# Reading a helical minibinder against a Fusobacterium PF14213 domain protein, edit by edit

## The starting design and how it sits

The target is a PF14213 domain protein from Fusobacterium; the sequence shown may be just one domain of it. The binder is a 79-residue helical minibinder. Plausible as they may be, the structures and binding effects described here are all computed, not measured.

Target sequence: MIYEIAKQYTKSPGIRTGKFSGEDFREKVLKNLISQLKEDEVLTINLDGGFGYSSSFLEEAFGGLVREYNYDKRELLQKLEFISNEEKGLPEDIRNYIKQANYKKSYEVL

Starting design: LGKGLSKEEREEVEEPIRILIERHVDEDDMKELEELARLLARYLKKKFPSLSEEETAKVILEKLLKAKKKKKAEEALNN

This is the structural model for those sequences.
């Protein structure tokens, strides 16, 4: 399964909350796509073709999956792939946002 | 902004700026809005290397702040 943010959502992602935000993308797109994945299926997110992504957008969209819905971090990291030829550092940034997010009502993390 | 660009190229710069302003005029997190301005400026600099990335970001943010101020003033007049 492939989702192209610039073609299917927006070329100009917003900030953490508000119009075309990380919260908006998580709630309207990511949650639905992840829930549709079969057990062995991968969601490939293409980040190319747009005007760029703020750290707040990416952290809220992807770290927010952990915080708001308690998606298992390891399962997310296995089920998500990224195409980002224009900004090669983004996939690792996103993976770190997922790893560093706190679970809802989670214990302290060192 | 866009000295040395054709009229067509200037429109390619101005349109995404207008869209950014329209989408975000009601948002209040200035640090995040400044980041959006810098992201768009970086994109526009890559497309039109004659632009100054720093000056472009400043102009975008100034236009956004002016639009926010104008909208706030219009709301006050309607009351």
């Amino acid at each position: 399964m492939i989702y192209e943010i610039a073609k299917q959502y927006t070329k100009s992602p917003g900030i953490r909350t508000g119009k075309f935000s990380g919260e908006d993308f998580r709630e309207k797109v990511l949650k639905n796509l992840i829930s549709q994945l079969k057990e062995d299926e991968v969601l490939t997110i293409n980040l190319d073709g747009g005007f760029g992504y703020s750290s707040s957008f990416l952290e809220e969209a992807f770290g927010g999956l952990v915080r708001e819905y308690n998606y298992d971090k390891r399962e997310l990291l296995q089920k998500l792939e990224f195409i980002s030829n224009e900004e090669k550092g983004l996939p690792e940034d996103i993976r770190n946002y997922i790893k560093q997010a706190n679970y809802k009502k989670s214990y302290e993390v060192l | 902004l866009g000295k040395g660009l054709s009229k067509e190229e200037r429109e390619e710069v101005e349109e995404p700026i207008r869209i950014l302003i329209e989408r975000h005029v009601d948002e209040d997190d200035m640090k995040e809005l400044e980041e959006l301005a810098r992201l768009l400026a970086r994109y526009l600099k890559k497309k039109f290397p004659s632009l100054s990335e720093e000056e472009t970001a400043k102009v975008i943010l100034e236009k956004l702040l002016k639009a926010k101020k104008k909208k706030k003033a219009e709301e006050a007049l309607n009351n």

In the starting model, the binder's first two helices, and the loop between them, do the work. On helix 1, P16 rests against the target's F51, while R23 hydrogen-bonds to T10 and to the backbone of S12 and lies against F20. In the loop, E27 touches I15 and hydrogen-bonds to the backbone of K19. Helix 2 supplies a nonpolar row: L36 against the target's G14 and I15, L39 against Y53 and S54, and L40 and Y43 against F51. Polar contacts surround it: E32 reaches I15, S56 and the backbone of R16, E35 meets S54 and the backbone of S55, and R42 forms a salt bridge with E87.

## Round 1: L36A

This edit trims a helix 2 leucine to alanine. When L36A is introduced into the best design so far, here the starting design, binding to the target is predicted to weaken greatly. L36 sits against the target's G14 and I15; with A36 the model no longer settles on a dependable pose. Alanine is nonpolar too, but much smaller, so lost contact area is the likely reason. The starting design stays in place.

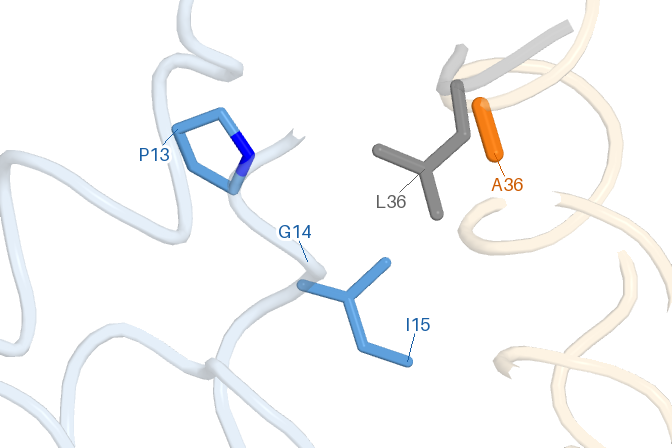
Close-up of L36A laid onto the earlier design's pose, with the old side chain in gray, the new one in orange and the target's P13, G14 and I15 in blue. Each close-up shows one of several predicted models, with close polar atoms joined by dashes; the discussion ignores those that don't recur across predictions.

## Round 2: E22D and Y43D

Two edits arrive together, E22D on helix 1 and Y43D on helix 2. When they are introduced, the complex with the target is predicted to be much weaker. E22 has only a marginal contact with the target's K19, whereas Y43 lies against F51. Neither new residue has a trustworthy placement. Putting a charge where an aromatic ring met F51 probably hurts, though the pair was not separated. The starting design is kept.

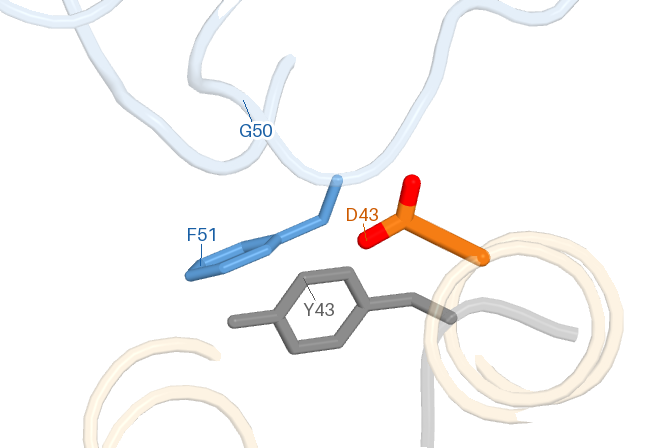
Close-up of Y43D, with the target's G50 and F51.

## Round 3: R23F and E35Y

Here R23F on helix 1 is paired with E35Y on helix 2. The predicted verdict on the pair is reduced binding, by a plain margin. F23 still touches the target's T10 and F20 but gives up both hydrogen bonds R23 made, to T10 and to the backbone of S12. Y35 now touches I15 as well as S54, without E35's hydrogen bond to the backbone of S55. Elsewhere, I19 gains F51 and H24 gains hydrogen bonds to S12, while E27 and E32 lose bonds to the target's backbone. Swapping two polar side chains for aromatic ones may cost more in hydrogen bonds than it returns in contact. The starting design remains the best so far.

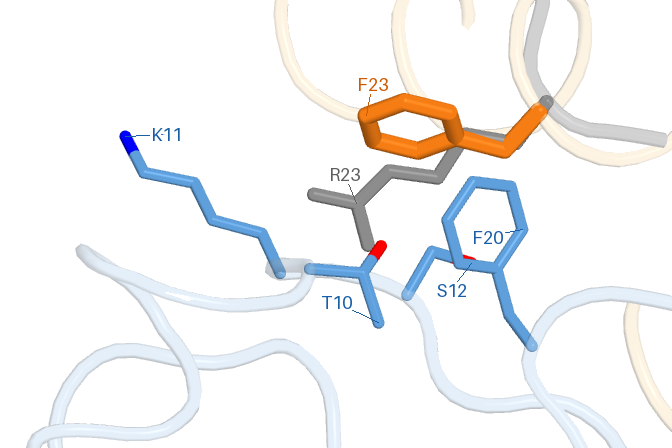
Close-up of R23F, with the old binder laid onto the new pose and the target's T10, K11, S12 and F20.

## Round 4: L36Y and L39Y

Both edits put tyrosine in place of a helix 2 leucine. Benchmarked against the best design so far, the L36Y and L39Y variant is predicted to rank far lower for binding. L36 had been set against the target's G14 and I15, and L39 against Y53 and S54; with both changed, the model offers no pose to rely on. Two bulkier side chains, each with a polar hydroxyl, may be too much for this surface, but the round cannot say which matters more. The starting design is still the one to build on.

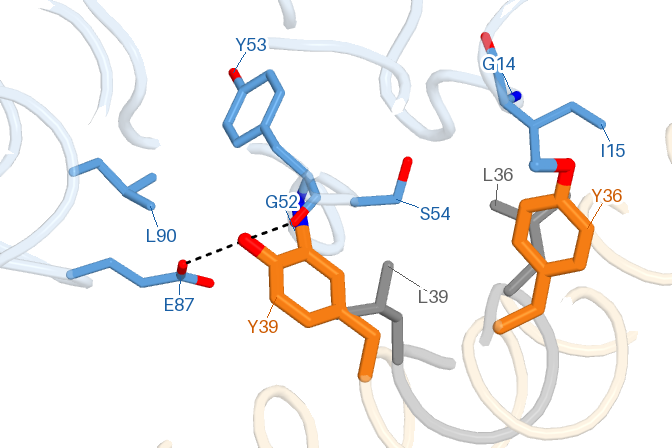
Close-up of L39Y and L36Y, with the target's G14, I15, G52, Y53, S54, E87 and L90.

## Round 5: E22A and L36T

Helix 1 takes E22A and helix 2 takes L36T. With both in the best design so far, binding to the target is predicted to weaken greatly. E22 has little contact to lose, only a slight one with the target's K19. L36 has more, its contact with G14 and I15, and again no dependable pose emerges. Threonine is smaller and more polar than leucine, which fits the loss, although E22A could contribute. The starting design carries on.

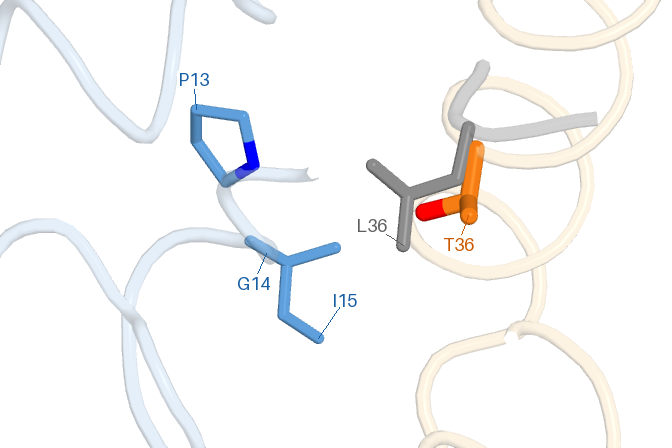
Close-up of L36T laid onto the earlier design's pose, with the target's P13, G14 and I15.

## Round 6: P16S

This edit replaces a helix 1 proline with serine. With P16S introduced, the complex with the target is predicted to be about as strong as before. S16 keeps the contact with the target's F51. Around it, I19 also reaches F51 and H24 forms hydrogen bonds to S12, its backbone included; in exchange, R23, E27 and E32 each lose a hydrogen bond to the target's backbone. These gains and losses may roughly cancel. The edit is not carried forward.

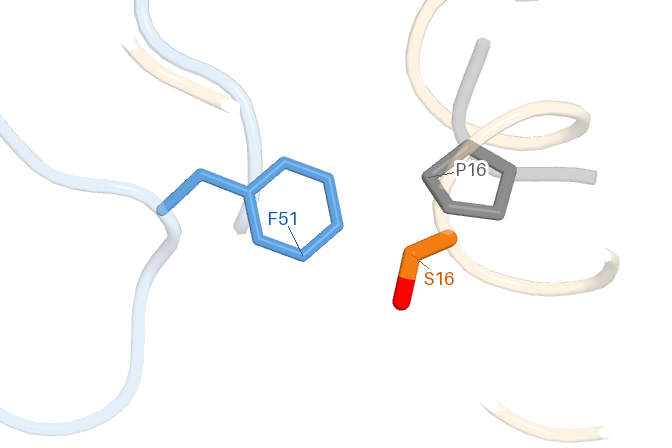
Close-up of P16S, with the target's F51.

## Round 7: P16S and R23N

P16S returns, now alongside R23N on the same helix. The predicted verdict on the pair is improved binding, by a large margin. S16 again touches the target's F51. N23 keeps the hydrogen bond to T10 and the contact with F20, and it now lies against S12, though it loses R23's bond to the S12 backbone. The I19 and H24 contacts seen with P16S alone reappear, so they cannot by themselves explain the gain. Because P16S alone changes little, R23N probably matters most, perhaps because asparagine is compact yet still polar; it was not tested by itself. Both edits are carried forward in the new best design so far.

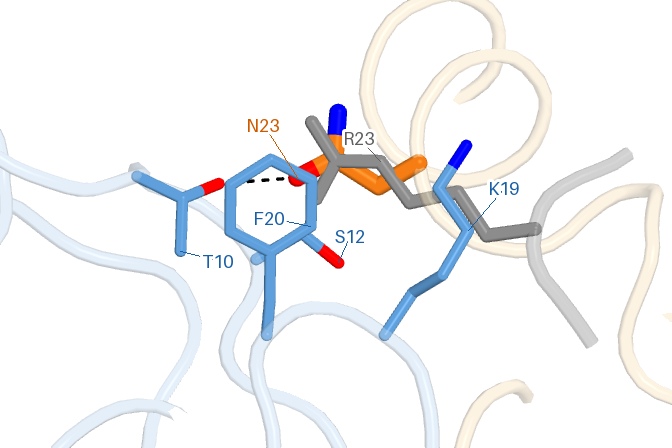
Close-up of R23N, with the target's T10, S12, K19 and F20.

## Round 8: L39Y

L39Y now appears alone on helix 2. Benchmarked against the best design so far, the L39Y variant is predicted to rank lower for binding. Y39 touches the same target residues as L39 did, Y53 and S54, so the contact list does not explain the loss. Tyrosine's extra bulk or its polar hydroxyl may be poorly accommodated. Leucine stays at 39.

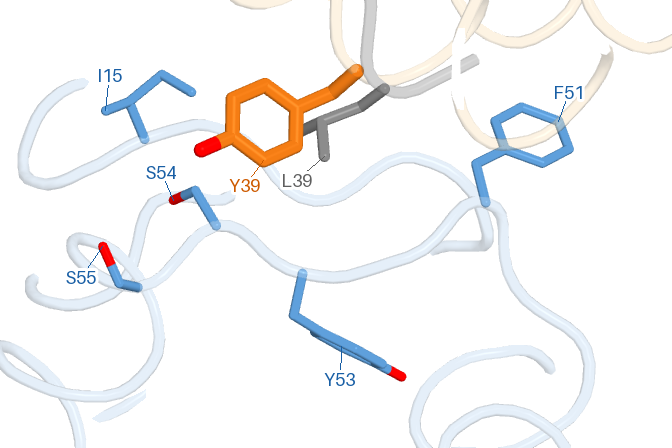
Close-up of L39Y, with the target's I15, F51, Y53, S54 and S55.

## Round 9: D26N

This edit neutralizes an acidic residue in the loop after helix 1. When D26N is introduced into the best design so far, binding to the target is predicted to be essentially unchanged. D26 forms a salt bridge with the target's K19; N26, lacking the charge, has no lasting contact. That salt bridge seems to add little overall, perhaps because it is exposed to water. D26 is retained.

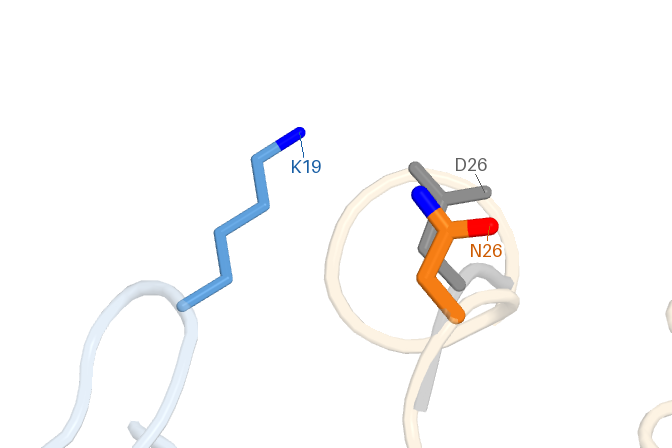
Close-up of D26N, with the target's K19.

## Round 10: L36G and Y43T

Two helix 2 side chains shrink together, through L36G and Y43T. With both introduced, the complex with the target is predicted to be much weaker. G36 loses the contact with the target's G14 and I15. T43 still touches F51 and hydrogen-bonds to its backbone, but no longer reaches G50. New polar contacts, from E32 to the backbone of I15 and from K46 to E87, do not make up the difference. Lost nonpolar surface is the likely cause, with the two shares unresolved. Neither edit is kept.

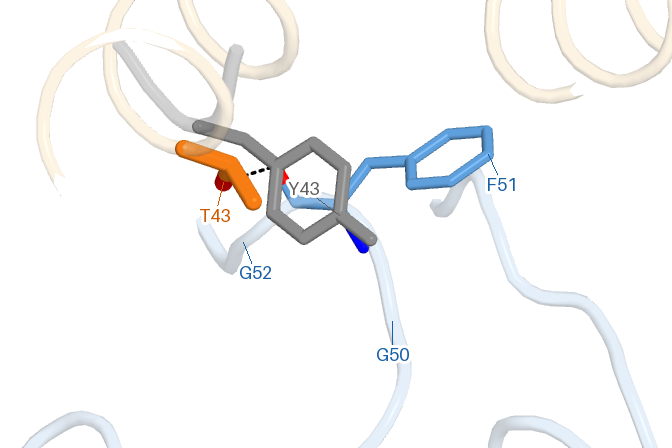
Close-up of Y43T, with the target's G50, F51 and G52.

## Round 11: L20I and H24R

Both edits fall on helix 1: L20I and H24R. The predicted verdict on the pair is reduced binding, by a large margin. L20 only grazes the target's S12 and F51, and I20 only S12. H24 hydrogen-bonds to S12 and its backbone; R24 keeps the backbone bond and adds one to the backbone of K19. Meanwhile N23 loses its contacts with T10, S12 and F20. The longer, charged arginine may disturb that neighbor, though L20I is not excluded. The best design so far is unchanged.

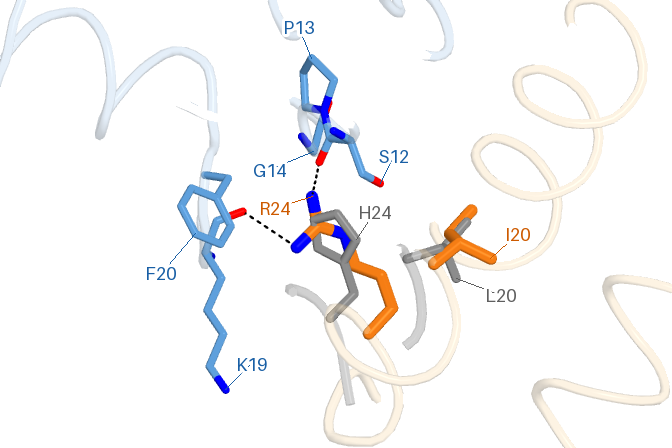
Close-up of H24R and L20I, with the target's S12, P13, G14, K19 and F20.

## Round 12: L20S

L20S puts a small polar residue at the same helix 1 position. Benchmarked against the best design so far, the L20S variant is predicted to rank about equally for binding. S20, like L20, only skims the target's S12 and F51. Nearby, the backbone of E22 gains a hydrogen bond to K19 and N23 gains one to the backbone of S12, while N23 and H24 lose their looser contacts with S12. A residue this marginal probably has little to lose. L20 stays.

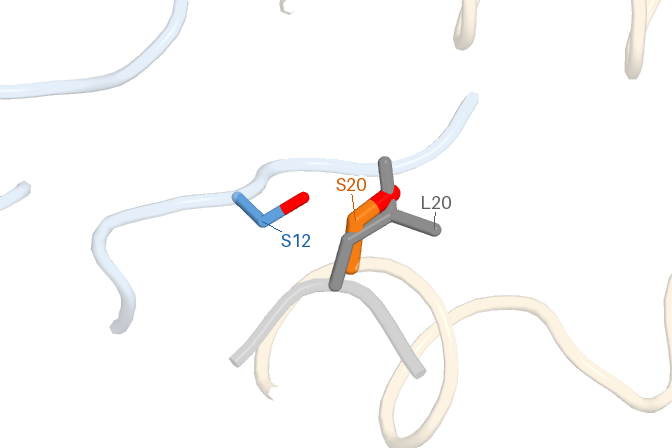
Close-up of L20S, with the target's S12.

## Round 13: N23P and Y43F

N23P on helix 1 is combined with Y43F on helix 2. When they enter the best design so far, binding to the target is predicted to weaken greatly. P23 still touches the target's F20 but loses the hydrogen bond to T10 and the contact with S12, and H24 loses its contact with S12 too. F43 touches G50 and F51 just as Y43 did. Proline cannot replace asparagine's polar side chain and tends to disrupt helices, so it is the likelier culprit, but Y43F was not tested alone. Both edits are dropped.

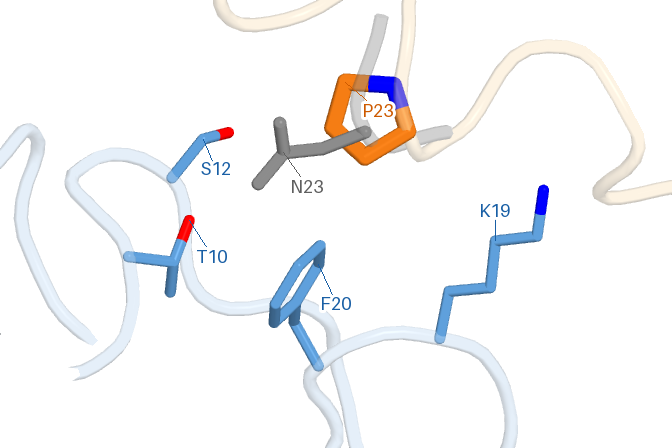
Close-up of N23P, with the target's T10, S12, K19 and F20.

## Round 14: E27L

This edit swaps a loop glutamate for leucine. With E27L introduced, the complex with the target is predicted to be tighter, by a plain margin. E27 has only a faint contact with the target's T17 in this design, and L27 has no lasting one, so the contacts do not explain the gain. E27L is carried forward, joining P16S and R23N in the best design so far.

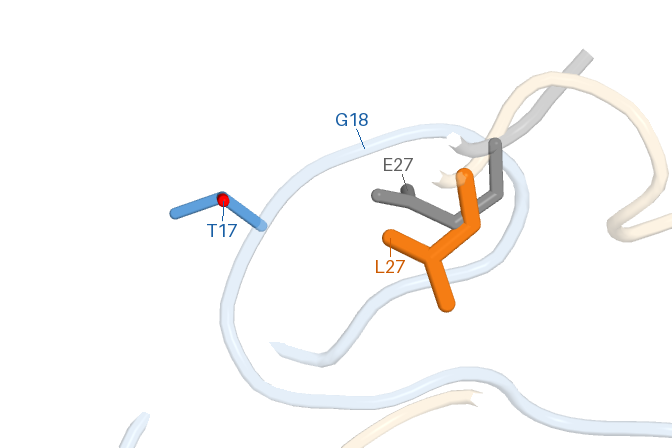
Close-up of E27L, with the target's T17 and G18.

## Round 15: K63R

K63R exchanges one basic residue for another on helix 3. The predicted verdict on K63R is unchanged binding. Neither side chain has a steady contact with the target, and the positive charge is preserved, so there is little reason to expect a shift. K63 is kept.

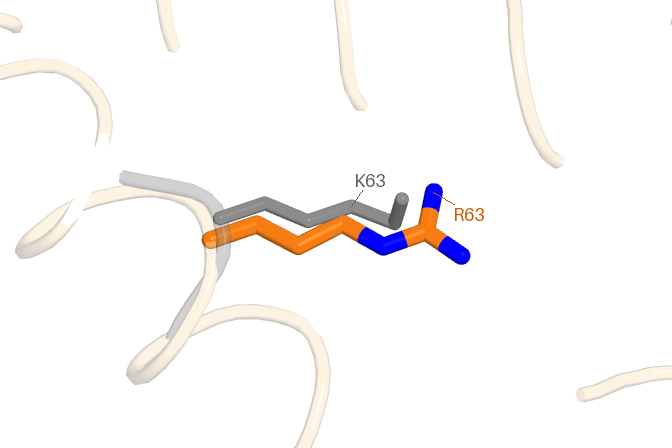
Close-up of K63R, with no target residue close enough to be drawn.

## Round 16: E8K and E54D

E8K on helix 1 comes with E54D on helix 3. Benchmarked against the best design so far, the E8K and E54D variant is predicted to rank about equally for binding. None of the four side chains, old or new, steadily touches the target. L39 loses its contact with S54, without a visible penalty. Distance from the target probably explains the tolerance, even of a reversed charge at position 8. Neither edit is adopted.

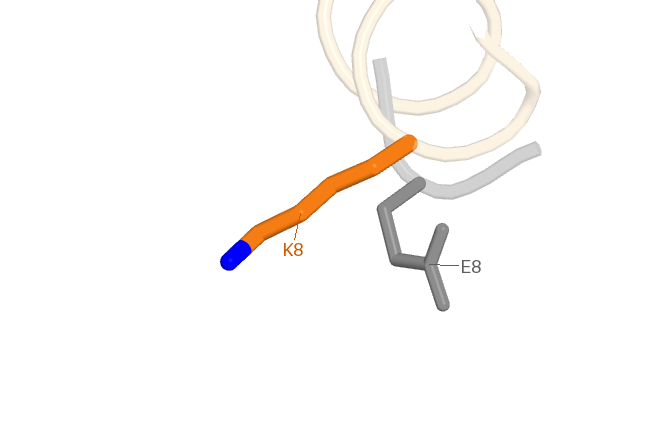
Close-up of E8K, with no target residue close enough to be drawn.

## Round 17: E32Q and L36F

Two helix 2 edits come together, E32Q and L36F. When they are introduced into the best design so far, binding to the target is predicted to stay about the same. Q32 still touches the target's I15, and F36 still covers G14 and I15. L27 gains I15 and R42 regains its salt bridge with E87, while I19, N23 and H24 lose contacts with K11 or S12. Phenylalanine is large and nonpolar like leucine, which may be why it is tolerated. The best design so far stands.

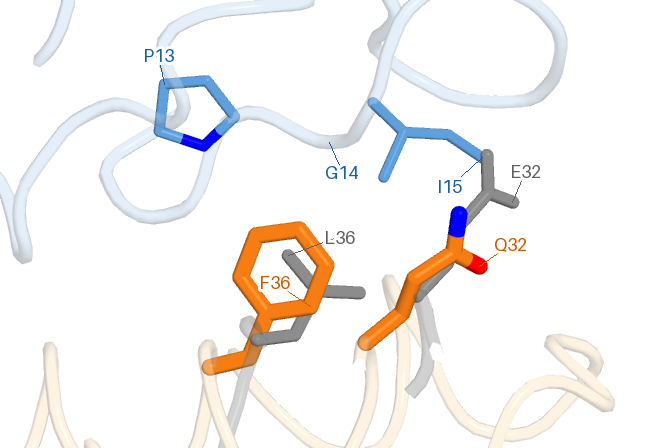
Close-up of L36F and E32Q, with the target's P13, G14 and I15.

## The overall best design

The overall best is the design from round 14, which differs from the start by P16S, R23N and E27L. It is predicted to bind far better than the starting design.

Final design: LGKGLSKEEREEVEESIRILIENHVDLDDMKELEELARLLARYLKKKFPSLSEEETAKVILEKLLKAKKKKKAEEALNN

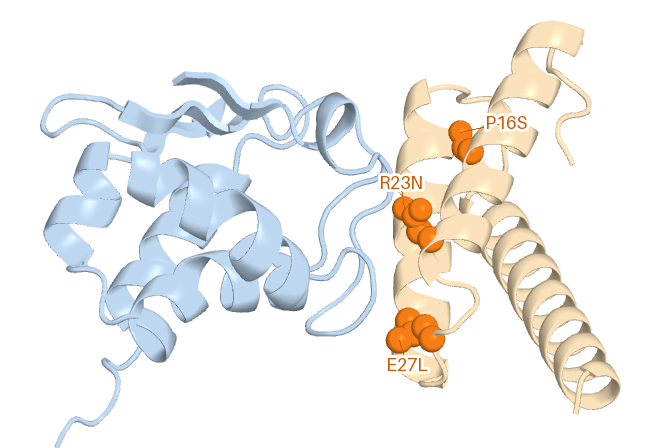
The whole final complex, with the target in pale blue, the binder in pale orange and the side chains that differ from the start as orange spheres.

## What this target wants from a binder

The predictions favor a nonpolar face on helix 2. Position 36 should carry a large nonpolar side chain over the target's G14 and I15: leucine serves, and phenylalanine holds up alongside E32Q. Alanine alone is very costly, and glycine, threonine and tyrosine all appear in much weaker pairs. Position 39 favors leucine against Y53 and S54, since tyrosine alone is worse. Y43 is best left facing G50 and F51; aspartate, threonine and phenylalanine there all came in failing pairs, so its exact needs remain open.

On helix 1, position 23 seems to want a compact polar residue near T10, S12 and F20. Asparagine is favored, while phenylalanine and proline appear only in weaker pairs. H24 is worth keeping for its hydrogen bonds to S12, with the caution that H24R was tested only beside L20I. Positions 16 and 20 accept serine without clear cost.

In the loop, leucine at 27 is favored for reasons the contacts do not show, and the charge at D26 looks dispensable. Edits far from the target, at 8, 54 and 63, change little. The main things to avoid are shrinking L36 and trading the helix 2 nonpolar contacts for scattered polar ones.